# Mutations at the interface of a minibinder and a CYTH domain

The binder covered a surface of β-strands and adjoining loops on a CYTH domain-containing protein from Thermoprotei, where nonpolar side chains lay among charged ones. All structures and binding effects described here were computed estimates that await experimental confirmation.

Target sequence: MEPIELEAKFRCNNIDALREKLQHLKAIYLDKVLMVDVYFQHPCRDFRATDEALRVRYLKSQEKREALVEMTYKGPRGEGWVKTRVELGVVVDNFDSLLTILKKLGFHEVARIKKDREFYLFNGVEVSLDKVEDLGSFVELEDKGAGEEGIKKVAETLGLKELVPETYLELYLRKQRSVIE

Starting 63-residue binder: MTDEEKAEKIYDFLQKLNGGLLTEERYRELIELAESIEDEDKRKENIAAIKFVYEFSQLRHRN

Predicted complex (target, then binder):
């Protein structure tokens, strides 16, 4: 069975206020991490045209010494404001080796996105509070058993209104183009 | 214990972890409690939450 990611993203003007609301609602705190996401382009397929992504993520908890490295493939997005896409991931032991392997195979690095993320579980939805370097602050809601309706209900409860249909990669590349121009 | 009381006990435990390690022993105790919930939907929701927190905790606390 291929894993399907169900998620929505919103702009958040005040992460601290949202954190306080989650705490008041007694959401389950999970971790607070620094992430470095490296995105690759396939040597022969245009991932922008196919709406695919390959990401290598270095993830380090602020409270734990051990880092985690993940490689994730993301398939094309479905329609709707709660996005569906195939997501296949593996844990990898060595960040630098994985990057080197991909480069030797002809993949090209197209972005590096740094963010601080806080994770909560609330009513079957993973709530991520993101401060993304150079892109601003966001909230992501990912289904962990509540379904599309659960995501919508959590968004309403948290007062989330400014939907962001773009991925972080799309926002990064748009901003990079704007700086050049 | 009612289904509601079981769900509340599970939730309170997971919340009090506050990002800490969910040990295999505690995971099994919580799953046993959740499996005793009579309402199928409530049972599934609680099991899913426990499994997610366990997998998240195990991955984030790796040695």
């Amino acid at each position: 069975m291929e894993p399907i990611e169900l998620e929505a993203k919103f702009r958040c003007n005040n992460i601290d206020a949202l954190r306080e609301k989650l705490q008041h609602l007694k959401a389950i705190y999970l971790d607070k991490v620094l992430m470095v996401d490296v995105y690759f382009q396939h040597p022969c397929r245009d991932f922008r045209a196919t709406d695919e992504a390959l990401r290598v993520r270095y993830l380090k908890s602020q409270e734990k010494r051990e880092a985690l490295v993940e490689m994730t493939y993301k398939g094309p997005r479905g329609e709707g404001w709660v996005k569906t896409r195939v997501e296949l991931g593996v844990v990898v032991d060595n960040f630098d080796s994985l990057l080197t392997i991909l480069k030797k195979l002809g993949f090209h690095e197209v972005a590096r996105i740094k963010k601080d993320r806080e994770f909560y579980l609330f009513n079957g939805v993973e709530v991520s509070l993101d401060k993304v370097e150079d892109l601003g602050s966001f909230v992501e809601l990912e289904d962990k058993g509540a379904g599309e309706e659960g995501i919508k209900k959590v968004a309403e409860t948290l007062g989330l209104k400014e939907l962001v249909p773009e991925t972080y990669l799309e926002l990064y590349l748009r901003k990079q183009r704007s700086v050049i121009e | 214990m009612t289904d509601e009381e079981k769900a509340e006990k599970i939730y309170d435990f997971l919340q009090k972890l506050n990002g800490g390690l969910l040990t295999e022993e505690r995971y099994r105790e919580l799953i046993e409690l959740a499996e005793s919930i009579e309402d199928e939907d409530k049972r599934k929701e609680n099991i899913a939450a426990i499994k997610f927190v366990y997998e998240f905790s195990q991955l984030r606390h790796r040695n």

Binder helix 1 lay against target K26 and I28, and binder G19, in the following loop, formed a backbone-to-backbone hydrogen bond with target Y29. Helix 3 covered target L30, F119 and L121. Below, target residues are always identified as such, and all others belong to the binder. Each design was built on and compared with the reference, the best design up to that point.

## 1. N18F+N63K

The loop residues N18 and N63 only grazed target Y29 and E66, respectively. The variant was predicted to bind worse and was dropped. F18 rested on target Y29 and K63 brushed target E87, but the binder shifted, losing the G19 backbone bond and a salt bridge from R60 to target D31. The displacement probably outweighed the added packing.

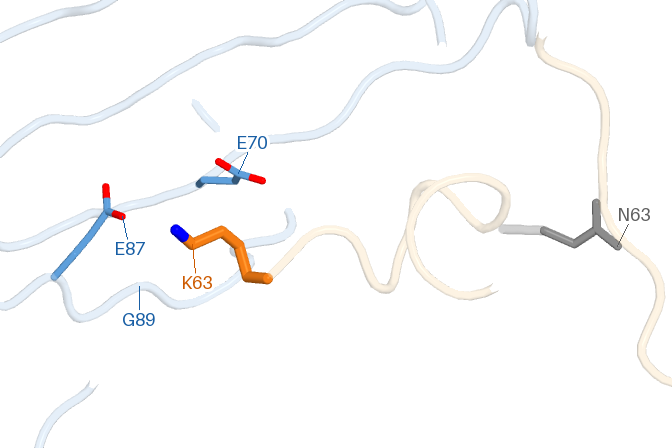
N63K near target E70, E87 and G89, with the earlier binder overlaid on the new pose (old side chain gray, new orange, target residues blue). These views use one predicted model apiece and draw its polar contacts as dashes; only those that persist from model to model count as bonds in the text.

## 2. R60M

In helix 3, R60 paired with target D31 and leaned on target L59. With R60M installed, the binder was predicted to be far superior and became the reference. M60 packed against both residues without a salt bridge. An exposed ion pair may barely repay its desolvation cost, whereas methionine plausibly suited the nearby leucine.

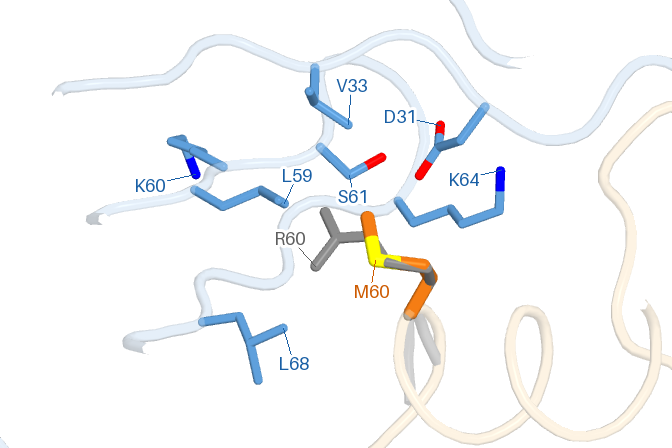
R60M among target D31, V33, L59 and L68.

## 3. L14M+Q15V

In helix 1, L14 contacted target I28 and Q15 contacted target K26. Incorporating L14M+Q15V left predicted affinity about the same, and the reference stood. Both replacements kept those partners. V53 reached target I28 while Y11 lost target K26, changes that may have offset each other.

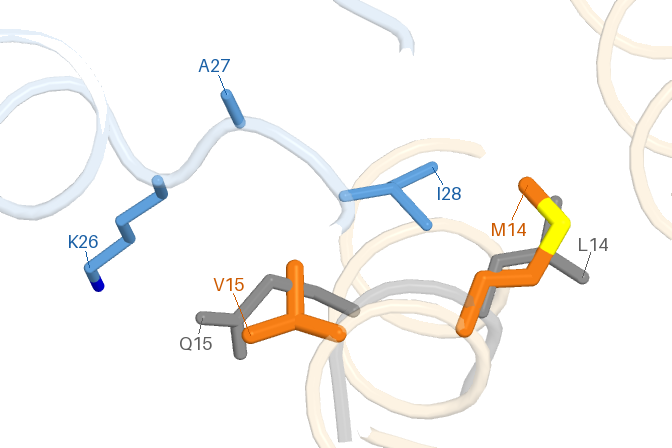
L14M+Q15V beside target K26, A27 and I28.

## 4. Y11N+L59K

Y11 in helix 1 hydrogen-bonded to the target K26 backbone and lay against target K26 and I28, while L59 in helix 3 touched target L68. The change seemed to help predicted binding, and both mutations were carried forward. N11 preserved the hydrogen bond and the contact with target I28. K59 still touched target L68 and added a salt bridge to target E70. Lysine's long, charge-tipped chain probably suited this mixed site, although neither mutation was tested alone.

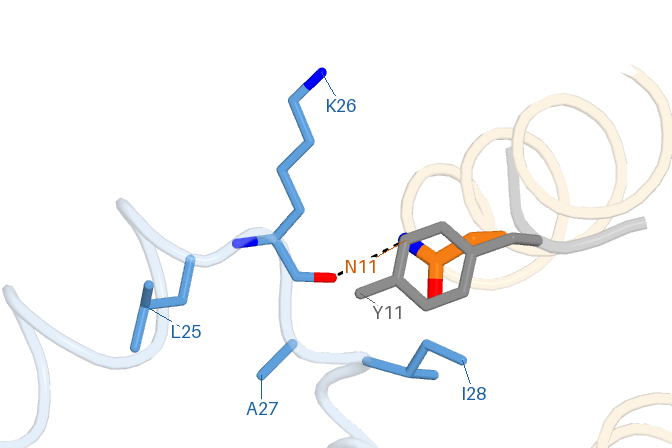
Y11N beside target K26, A27 and I28.

## 5. F52Y

F52 in helix 3 sat against target L30, L121, E126 and K144. The mutant was expected to bind about as well as the reference and was not adopted. Y52 kept these contacts and hydrogen-bonded to target E126, perhaps only replacing bonds to water.

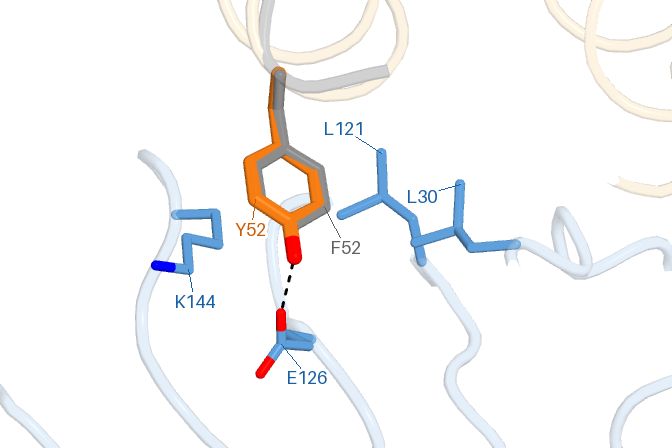
F52Y among target L30, L121, E126 and K144.

## 6. L14W+F52V

L14 touched target I28, and F52 spanned target L30, L121, E126 and K144. The variant was predicted to bind about the same, leaving the reference unchanged. W14 stayed on target I28, while the smaller V52 reached only target L121 and K144. N11 and G19 lost hydrogen bonds to the target backbone, but new packing by N18, V53 and R62 may have compensated.

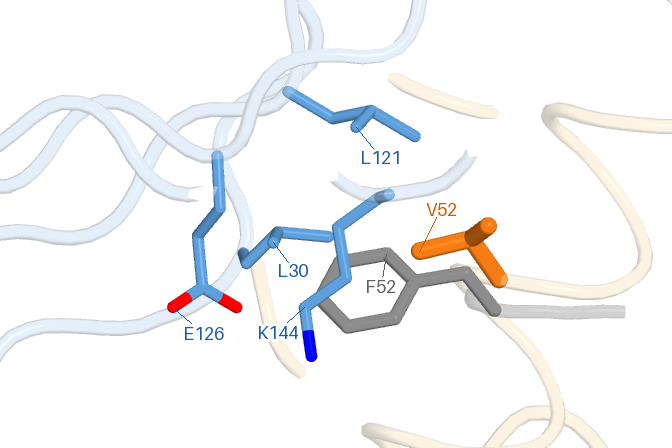
F52V with target L30, L121, E126 and K144.

## 7. Q15Y+F56Y

Q15 contacted target K26, and F56 in helix 3 covered target L30, D31 and F119. With both tyrosines installed, the binder was modelled as roughly equivalent and was not retained. Both kept their contacts, and Y56 added a hydrogen bond to target D31. Again, a hydroxyl beside a carboxylate appeared to bring little net gain.

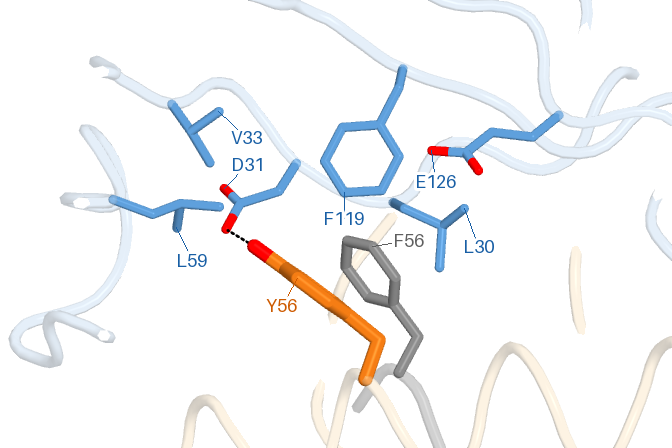
F56Y near target L30, D31 and F119.

## 8. K16D+E45A+A48L+F52H

K16 in helix 1 and E45 in helix 3 had no persistent target contact. A48 grazed target K144, and F52 met target L30, L121, E126 and K144. Incorporating these mutations raised predicted affinity, and all four entered the reference.

L48 reached target G145, while H52 gave up target L30, kept target L121 and K144, and hydrogen-bonded to target E126. D16 and A45 remained off the interface. Q15 gained bonds to the backbone of target K26 and A27 and packed against target I28. Wider coverage and a compact polar ring between charged residues may both have helped, but their effects were not separated.

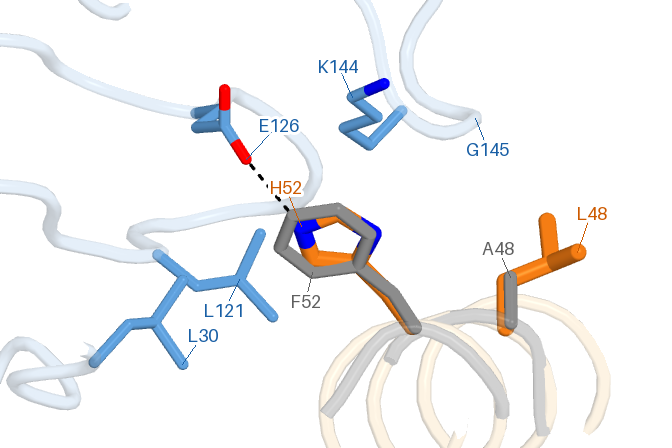
A48L+F52H near target L121, E126, K144 and G145.

## 9. F56Y+H61K

F56 covered target L30, D31 and F119, and H61 in the terminal loop touched target K64. The change seemed to hurt predicted binding and was discarded. Y56 bonded to target D31 but left target L30, K61 made no lasting contact, and helix 1 loosened. Since Y56 had been tolerated in design 7, these lost contacts were a likelier cause than the hydroxyl itself.

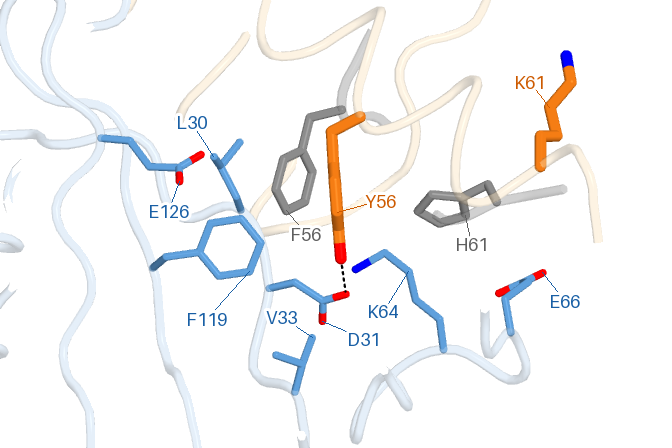
F56Y+H61K near target L30, D31, K64 and F119.

## 10. G19L+H52E

The G19 backbone bonded to target Y29 and K64, while H52 bonded to target E126 and touched target L121 and K144. The mutant was expected to bind far more weakly than the reference and was rejected. L19 packed against target Y29, D31 and E63 but lost the backbone pairing with target Y29. E52 kept its packing without the hydrogen bond, and N11 lost its contacts. Crowding at the strand and repulsion from target E126 were both plausible causes.

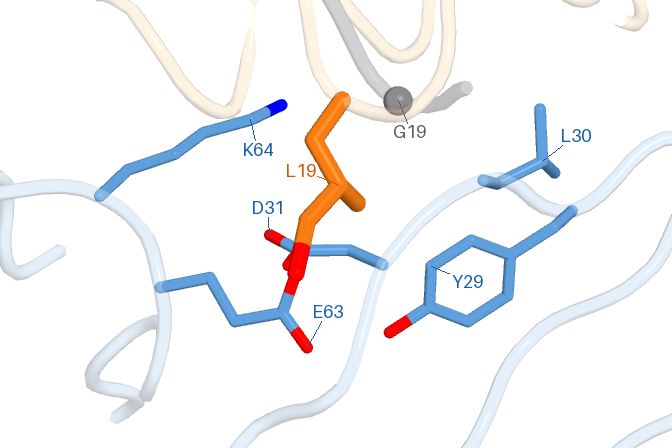
G19L beside target Y29, D31, E63 and K64.

## 11. L14R+N18L+H52S+K59A

L14 touched target I28 and N18 grazed target Y29. H52 engaged target L121, E126 and K144, and K59 engaged target L68 and E70. The variant was predicted to bind far worse and was dropped. It could not be placed reliably on the target, so its contacts offered no explanation. Putting a charge at a nonpolar contact while shortening two interface side chains may have removed too much support.

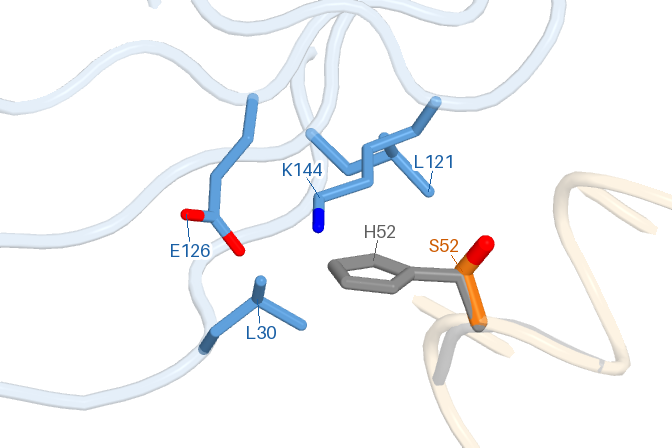
H52S overlaid on the earlier design's pose, near target L30, L121, E126 and K144.

## 12. F56D+K59N

F56 lay on target L30, D31 and F119, and K59 spanned target L68 and E70. With these mutations installed, the binder was predicted to be far inferior and was set aside. D56 made only glancing contacts, N59 made no stable ones, and V53 left target L30. Aspartate probably suited neither the nonpolar patch nor nearby target D31, and losing the lysine's contacts may have added to the cost.

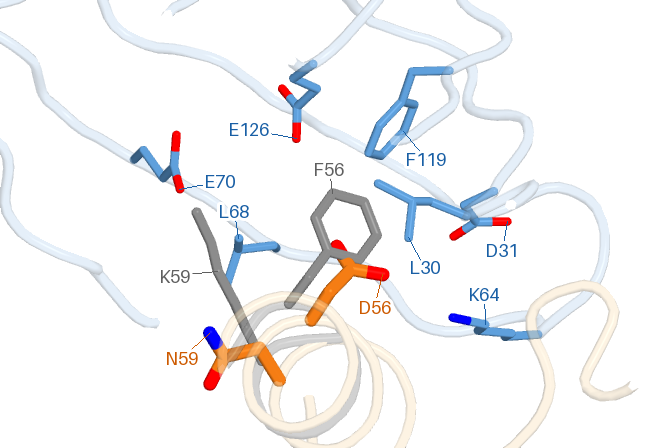
F56D+K59N near target L30, D31, L68, E70 and F119.

## 13. A49I+F56Y

A49 in helix 3 skimmed target L121, and F56 covered target L30, D31 and F119. Incorporating A49I+F56Y reduced predicted affinity, so the reference stood. I49 only brushed target I28 and L121. As in design 9, Y56 bonded to target D31 but left target L30, and Q15 lost contacts, suggesting poorer seating of both helices.

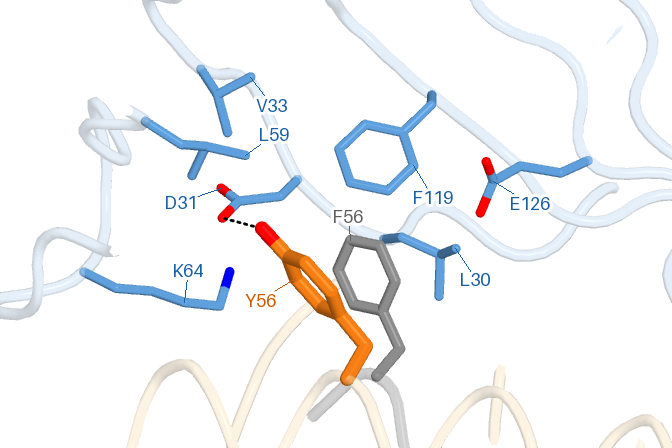
F56Y with target L30, D31 and F119.

## 14. M60R+R62H

M60 rested on target L59, and R62 in the terminal loop on target V91. The change seemed to weaken predicted binding and was not kept. R60 still touched target L59 and restored the salt bridge to target D31, while H62 had no steady partner. This agreed with the preference for methionine in design 2, although losing R62 may have contributed.

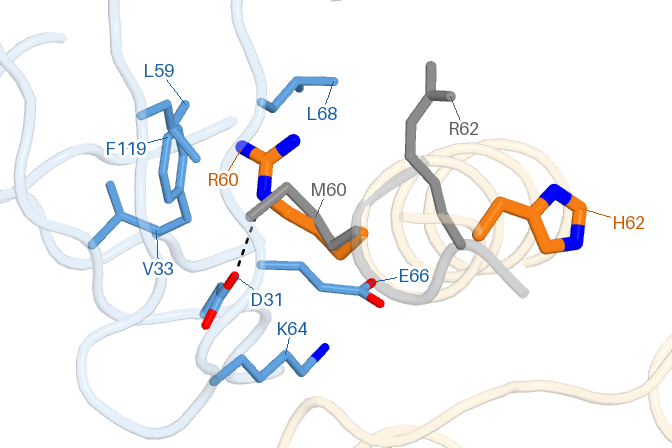
M60R+R62H near target D31, L59, E66 and L68.

## 15. Q15M

Q15 bonded to the backbone of target K26 and A27 and lay against target K26 and I28. The mutant was expected to bind much as the reference did and was not adopted. M15 kept the packing without the hydrogen bonds, suggesting that those bonds added little net stability.

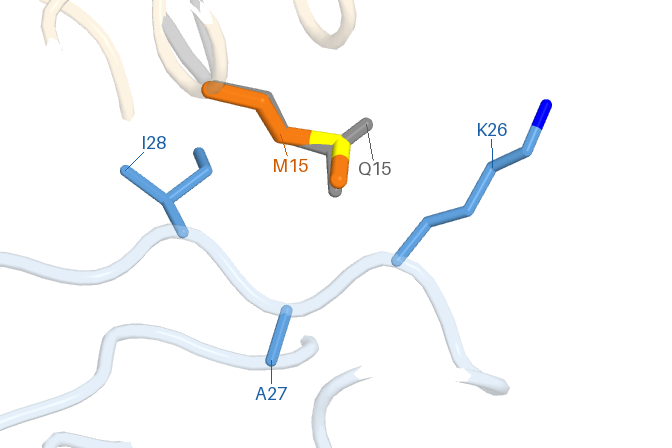
Q15M beside target K26, A27 and I28.

## Final design and target preferences

The best design carried Y11N+K16D+E45A+A48L+F52H+L59K+R60M. Its interface was modelled with confidence, and it was predicted to bind far better than the starting binder.

Final sequence: MTDEEKAEKINDFLQDLNGGLLTEERYRELIELAESIEDEDKRKANILAIKHVYEFSQKMHRN

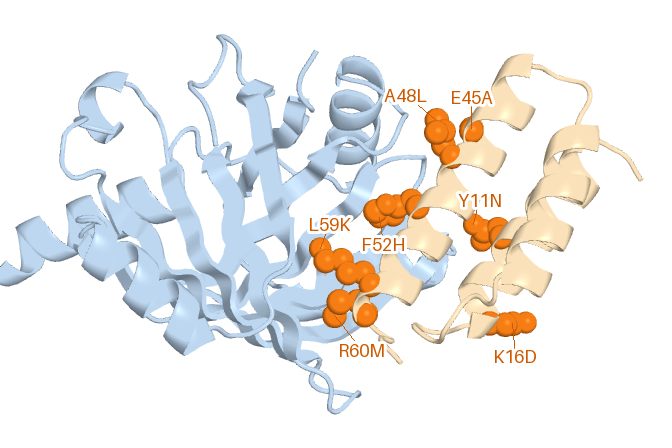
The final complex, with the target pale blue, the binder pale orange and side chains that differ from the start as orange spheres.

The predictions favored nonpolar contacts along helix 3, with V53 on target L30, F56 on target L30 and F119, and M60 on target L59. Methionine in place of arginine at position 60 was the only gain traced to a single mutation. L48 at target G145, H52 at target E126 and K59 between target L68 and E70 were each favored as part of a combination. Position 52 also accepted phenylalanine, tyrosine and, alongside W14, valine.

Along the target strand, the predictions favored glycine at position 19 for backbone pairing with target Y29, a nonpolar residue at position 14 against target I28, and a hydrogen-bond donor at position 11. Position 15 was permissive.

They disfavored combinations that put acidic residues at positions 52 or 56, leucine at position 19 or short side chains at position 59, or that drew the ring at position 56 away from target L30. Extra hydrogen bonds to the target's carboxylates did not reliably improve predicted binding.